User: My target is a thioesterase domain-containing protein, possibly just one domain of it, and my binder is a 72-residue minibinder.

Target: MSSPKFSQAAEQLMQLRGLGPLAEKMGIQILELSAERAVATMPVEGNTQPLGVLHGGAHVVLGESLGSFAANVWAHPDKFAVGIEVNASHSKSVTSGTVTAVCTALNLGKTLATHEIVISDESGRRLSTVRITNFLKEKKS

Starting design: SNLTPAEREELEDLERALELNLKGTQMRLREAQAKVAANPPGGGADRVRIKILERNLRWIRATLRRARARLA

A model of the two together, with the target as the first chain:
Amino acid sequence: MSSPKFSQAAEQLMQLRGLGPLAEKMGIQILELSAERAVATMPVEGNTQPLGVLHGGAHVVLGESLGSFAANVWAHPDKFAVGIEVNASHSKSVTSGTVTAVCTALNLGKTLATHEIVISDESGRRLSTVRITNFLKEKKS
Amino acid sequence: SNLTPAEREELEDLERALELNLKGTQMRLREAQAKVAANPPGGGADRVRIKILERNLRWIRATLRRARARLA
């Protein structure tokens, strides 16, 4: 069974590995994945800072995870992606529910891939904007 | 149901995505369980991962159930 929202390379990578242990701990679930576009959700519960607001760093983890996986889809099979810079601007807070991250490619090159990730709450309010740059490295043969 | 064709398509896409996540999460859970079974005294990290994966499965299943109810 295949999903039209997952490219062939994305399905292979998702079924073998997923997003890894940190993303697993945070409850991140990927709903769409290709080199150009990806979508994921993350619960607020379990990812809050001490005052009960979704942690600003949780946005960064969500954005980096999603952007890095999209970059790995681009690089597959000959290369892999190494995150070298991530930044985020947090504009609104949320205390409950599920957030949705939408990742879009800004540039898919031979050496670098850049993605933007917009994270919104259930009402569609933008909570954070994350940008990540991945360096694309050759796999050893 | 009162779904437009576009809303129905989006929910069907969501259902398929959740089924993929379910399958992958079940596979990783089986892998973690097998590692614990192969080395019970040394399996502490894998037991923690099992609990995390079980929580994630509960979320995926609940969300899938809600999507299917809207499609019915």

How does the binder sit on the target?

Advisor: It uses two helices. On the first, L14, A17 and L20 cover a largely nonpolar patch formed by target F6, L31 and Q15, while N21 hydrogen-bonds to the backbone of target I30. Binder D13 and R28 form salt bridges with target K5 and E24, respectively.

On the second helix, R49, I52, L53, R55 and N56 gather around target E24 and K25, and W59 and I60 rest against target Q29. All structures and changes in binding here come from computation, not measurement.

User: What does the first candidate, L20N, do?

Advisor: It is predicted to impair binding severely. Leucine on the first helix lies against target F6 and Q15, whereas with asparagine no reliable bound arrangement emerges. A shorter, polar side chain is probably a poor partner for the phenylalanine ring. The starting design stays.

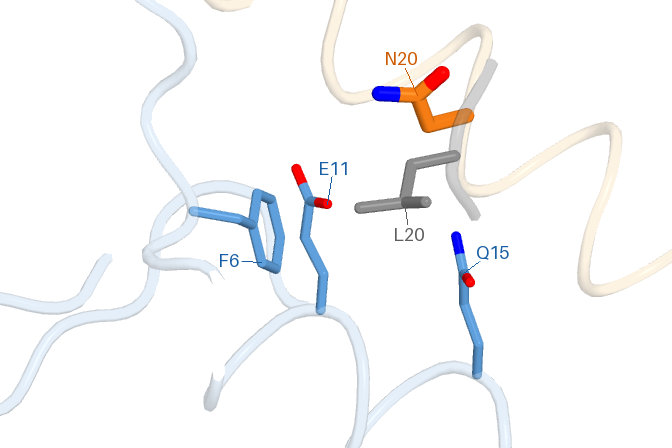
L20N near target F6, E11 and Q15, with the old side chain in gray, the new one in orange and target residues in blue. In every panel, a dashed line is a polar contact in that particular model; the discussion ignores those that don't recur across predictions.

User: And R55Y, on the second helix?

Advisor: A large predicted loss, so it is dropped. Arginine hydrogen-bonds to the backbone of target K25, and the tyrosine version cannot be placed on the target with confidence. A stiff ring may be unable to reach backbone oxygens as a long, flexible arginine can.

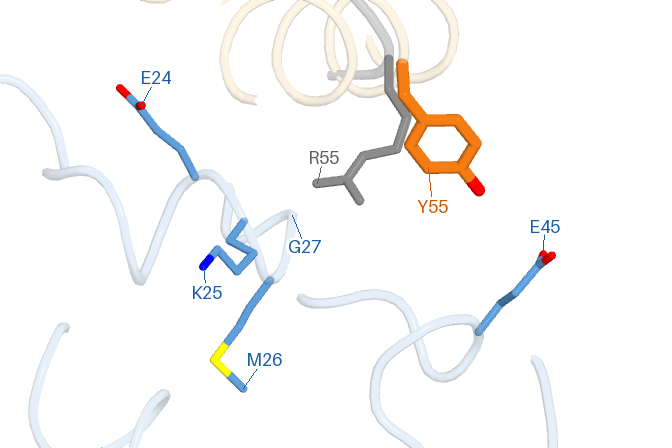
R55Y with target E24, K25, M26, G27 and E45.

User: How does D13N fare?

Advisor: It is predicted to improve binding and gives the best design so far. Asparagine on the first helix still touches target K5 but gives up aspartate's salt bridge, while binder L20 gains contact with target E11. An exposed salt bridge can be worth little, though these contacts do not clearly explain the gain.

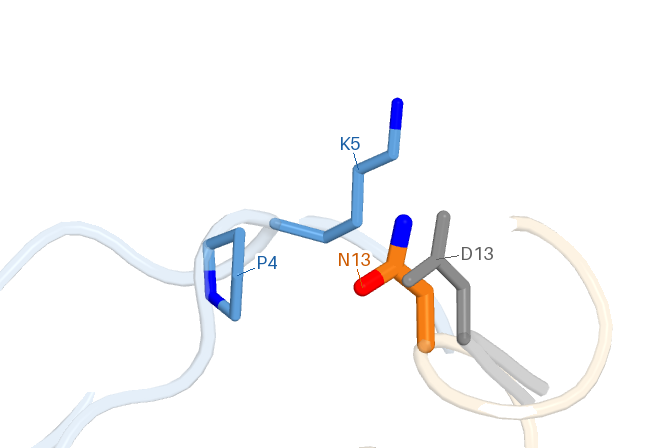
D13N beside target P4 and K5.

User: With N13 in place, what about L53M?

Advisor: That is expected to hurt, so leucine stays. Both side chains reach from the second helix to lie against target E24. The contacts do not reveal the cause, though methionine's greater flexibility could make it costlier to hold still.

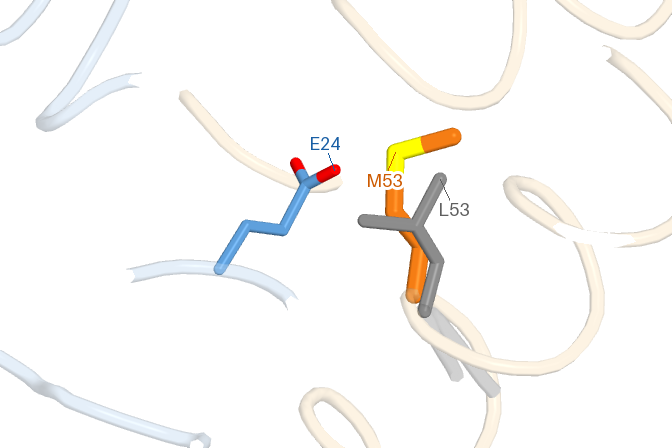
L53M beside target E24.

User: And L53I at the same position?

Advisor: It is predicted to be tolerated, with no clear gain. Isoleucine matches leucine in size and nonpolar character, and it keeps the contact with target E24. The best design so far retains L53.

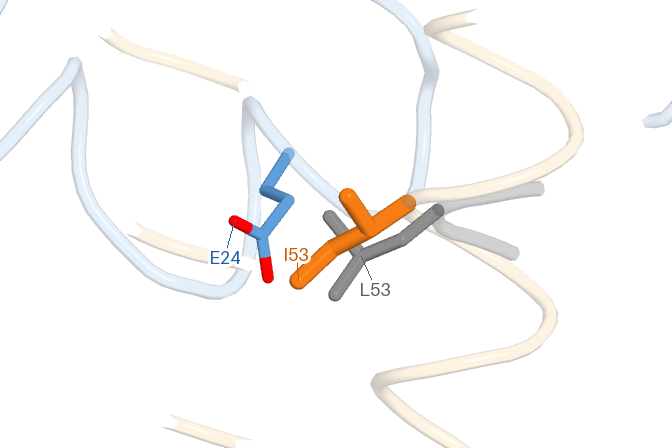
L53I beside target E24.

User: What happens with G24V in the binder's first helix?

Advisor: A predicted gain, and it is carried forward. Glycine has no lasting contact, while valine nestles against target M14 and Q15, plausibly filling empty space with nonpolar surface.

Elsewhere, binder R55 adds a hydrogen bond to the backbone of target E24. Binder R28 loses its salt bridge to that glutamate, R49 no longer lies against it, and W59 leaves target T41. The net benefit comes despite those losses.

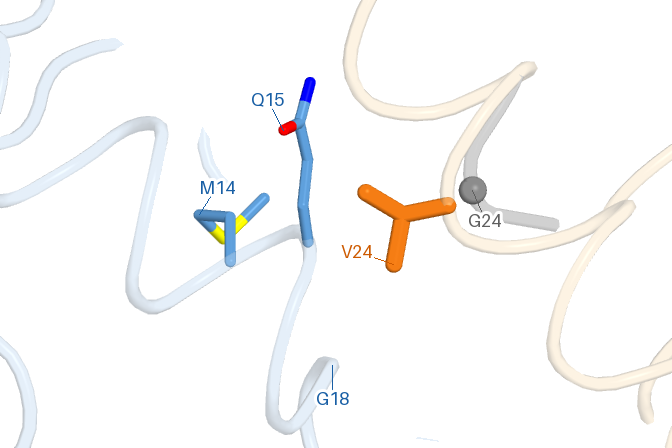
G24V with target M14, Q15 and G18.

User: What about P41A?

Advisor: Predicted binding is essentially unchanged. The position sits in the binder's loop between the helices, where neither proline nor alanine consistently touches the target. Proline stays.

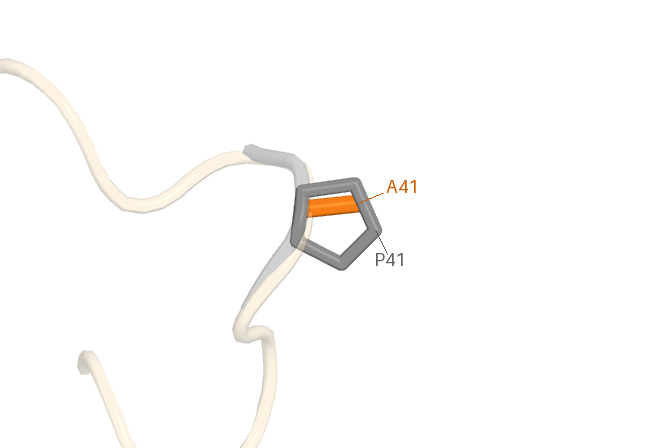
P41A, with no target residue close enough to be drawn.

User: How does W59R compare?

Advisor: It is predicted to be advantageous and joins N13 and V24 in the best design so far. Tryptophan on the second helix leans on target Q29, whereas arginine lies against target P43. This spot may be too exposed to reward a big aromatic ring, but the change of partner alone does not establish the reason.

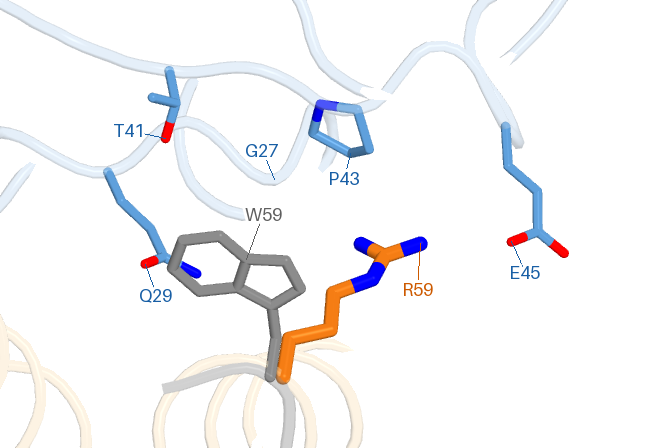
W59R with target G27, Q29, T41, P43 and E45.

User: What if that arginine is mutated in turn, with R59V?

Advisor: The mutation is predicted to be tolerated, and R59 is kept. Valine gives up the contact with target P43 and only grazes target Q29. Since a small, neutral residue does about as well, the earlier gain probably owes more to removing tryptophan than to adding charge.

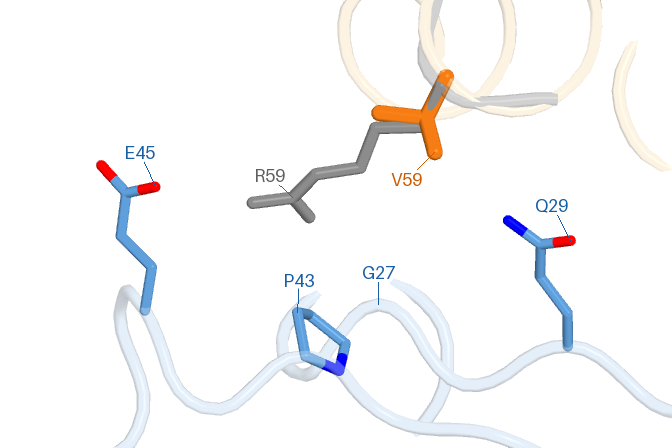
R59V with target G27, Q29, P43 and E45.

User: What is the outcome for T25K?

Advisor: It is predicted to impair binding, so threonine stays. Threonine on the first helix has no regular partner, while lysine lies along target E24 and forms a salt bridge with it. Binder M27 also gains contact with target Q15, and R28 hydrogen-bonds to the backbone of target L16 and R17.

However, binder R49 loses its own salt bridge to target E24. The lysine may simply compete for a glutamate that is already served, and the added contacts bring no net benefit.

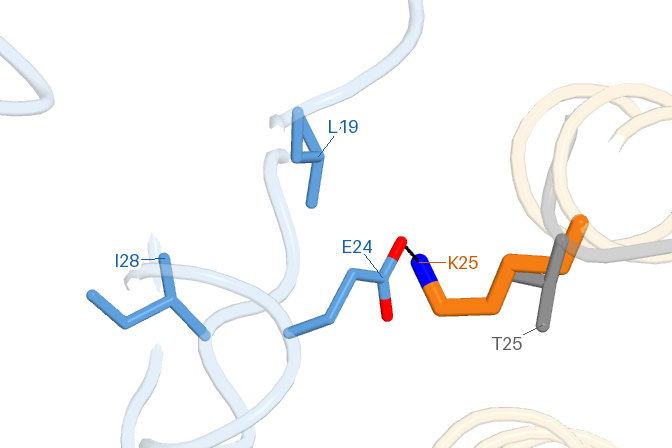
T25K with target L19, E24 and I28.

User: And P5A?

Advisor: No real change is predicted. This position at the start of the binder's first helix makes no sustained contact with the target as either residue, so proline remains.

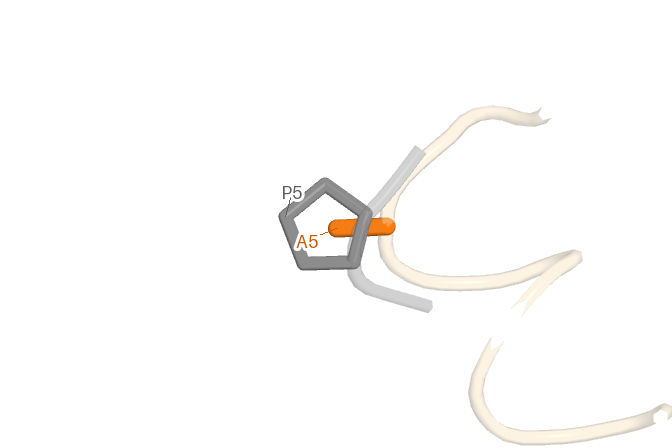
P5A, with no target residue near enough to be shown.

User: How does L53I do now that V24 and R59 are present?

Advisor: This time it is a predicted loss and is set aside. Isoleucine still touches target E24, but binder R55 loses its hydrogen bond to that residue's backbone. That bond appears only after G24V, which may explain why the same mutation is neutral earlier. Branching close to the backbone could shift the helix enough to break it.

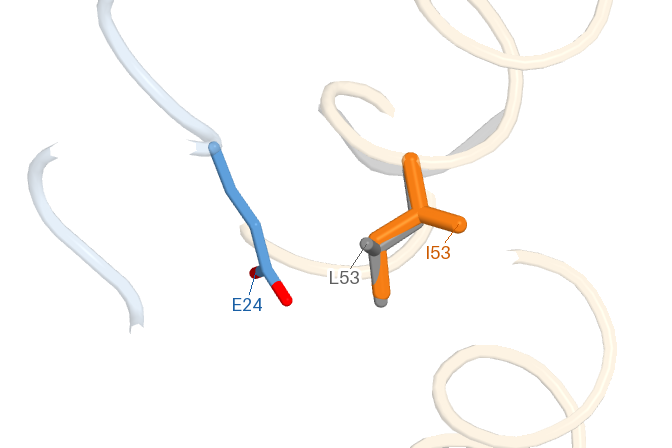
L53I next to target E24, in the design carrying V24 and R59.

User: And L20N in this newer background?

Advisor: It is again predicted to be highly damaging, and leucine stays. Leucine now fits against target F6, M14 and Q15, while asparagine merely brushes F6 and M14. Binder R16 picks up a contact with target P4, which evidently does not make up for uncovering the nonpolar patch.

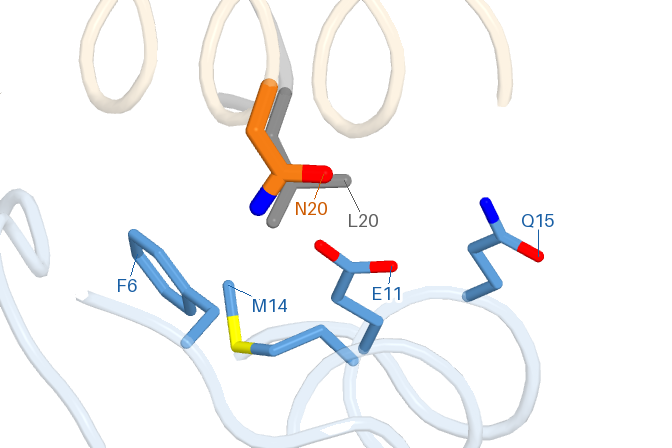
L20N with target F6, E11, M14 and Q15.

User: What does the neighboring mutation N21Y do?

Advisor: A large loss is predicted, so it is not kept. Asparagine hydrogen-bonds to the backbone of target I30, in a strand, and with tyrosine the model finds no dependable placement for the binder. The ring probably both removes that bond and crowds a close approach.

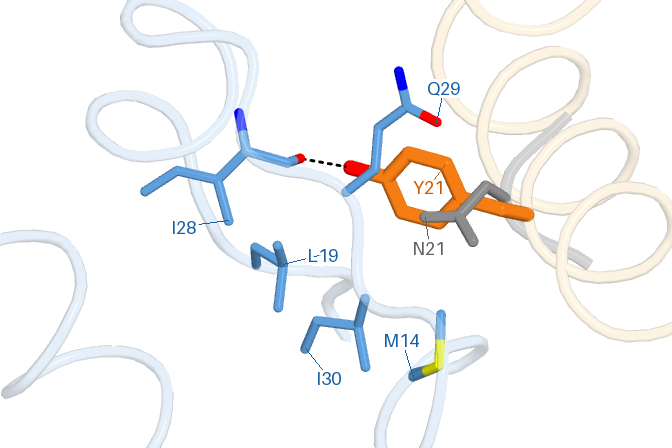
N21Y with target M14, L19, I28, Q29 and I30.

User: How about T63Q?

Advisor: It is expected to help and becomes part of the best design so far. Threonine on the second helix has no stable contact, but the longer glutamine hydrogen-bonds to target Q29. Binder I60 stops touching Q29, suggesting that an amide partner serves this polar side chain better than nonpolar contact does.

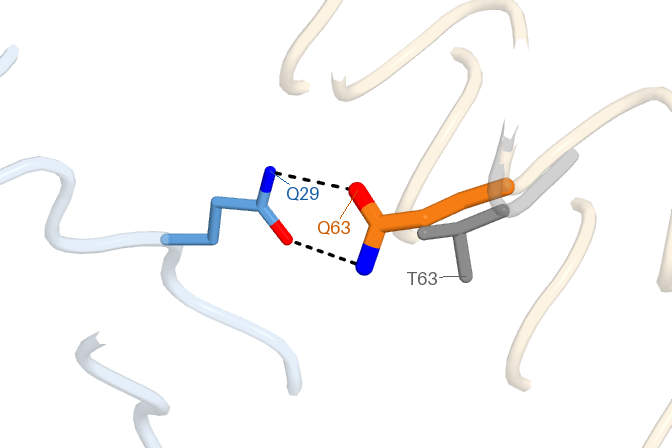
T63Q beside target Q29.

User: Returning to binder position 53, what about L53Y?

Advisor: It is predicted to be damaging, and L53 remains. Tyrosine keeps leucine's contact with target E24 and adds a hydrogen bond to it, and binder R59 touches target P43. Yet binder R49 loses its salt bridge to target E24, and binder V24 loses contact with target M14. The larger ring may nudge the binder out of its fit.

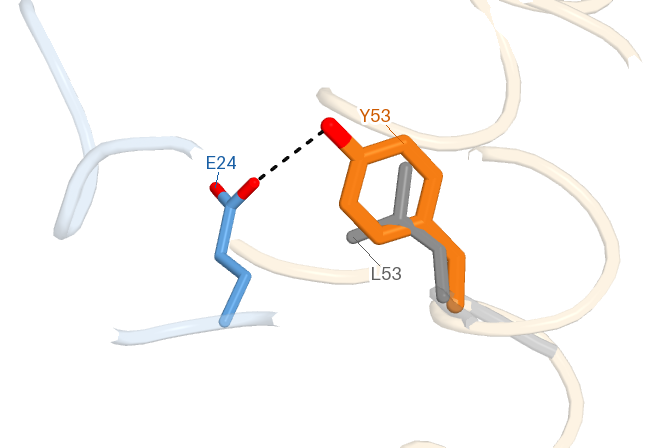
L53Y beside target E24.

User: What comes of A17L?

Advisor: It is expected to hurt badly and is discarded. Alanine on the first helix tucks against target F6 and L31, while leucine yields no trustworthy bound structure. The surroundings are nonpolar, so the likely problem is lack of room.

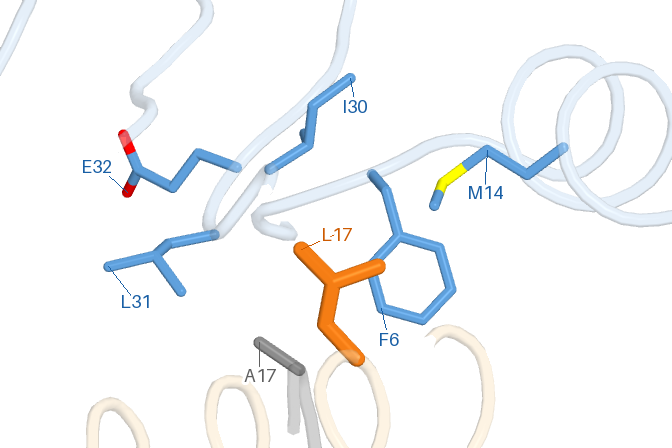
A17L with target F6, M14, I30, L31 and E32.

User: And E9W?

Advisor: The predicted effect is neutral, so E9 stays. Glutamate, early in the first helix, hydrogen-bonds to target S2, while tryptophan rests on target P4. Binder E10 gains a salt bridge with target K5, and N13 also touches target P4. Contacts near the start of the target chain seem to be exchangeable at little cost or benefit.

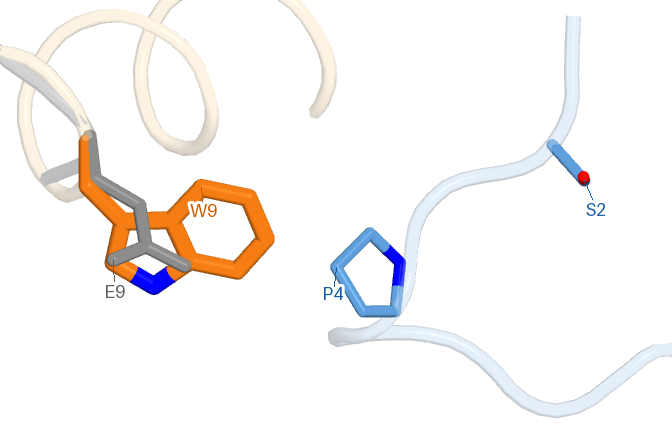
E9W beside target S2 and P4.

User: Which design is best overall?

Advisor: The one carrying D13N/G24V/W59R/T63Q. It shows a large predicted gain over the start, and its interface is modelled with confidence.

Final design: SNLTPAEREELENLERALELNLKVTQMRLREAQAKVAANPPGGGADRVRIKILERNLRRIRAQLRRARARLA

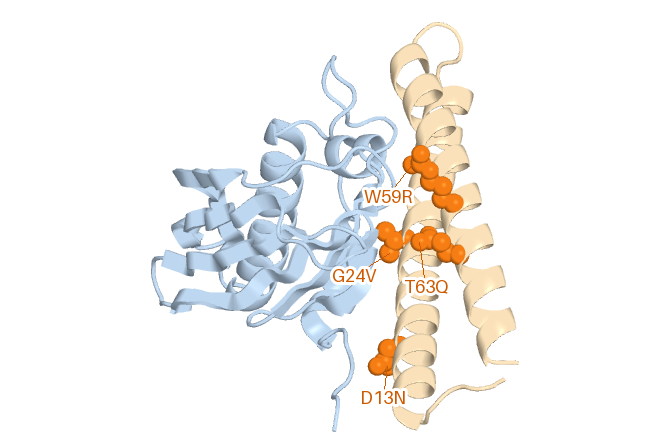
The whole final complex, with the target in pale blue, the binder in pale orange and the side chains that differ from the start as orange spheres.

User: So what does this target want from a binder?

Advisor: The predictions favor a close nonpolar fit between the first helix and target F6, M14, Q15 and L31. That means a small alanine at binder position 17, leucine at 20 and valine at 24, with asparagine at 21 to hydrogen-bond to the backbone of target I30.

On the second helix, they favor arginine at 55 for the backbone of target E24 and K25, leucine at 53 against that glutamate, and glutamine at 63 for target Q29. Binder R49, I52 and N56 also contact the region around target E24, though no candidate tests them directly. Neutral asparagine is preferred to aspartate at binder position 13, and arginine or valine appears to suit 59 better than tryptophan.

The predictions disfavor extra bulk at binder positions 17 and 21, a short polar residue at 20, and tyrosine at 55. They also argue against lysine at 25 and tyrosine at 53, which each gain a polar bond to target E24 while binder R49 loses its salt bridge there.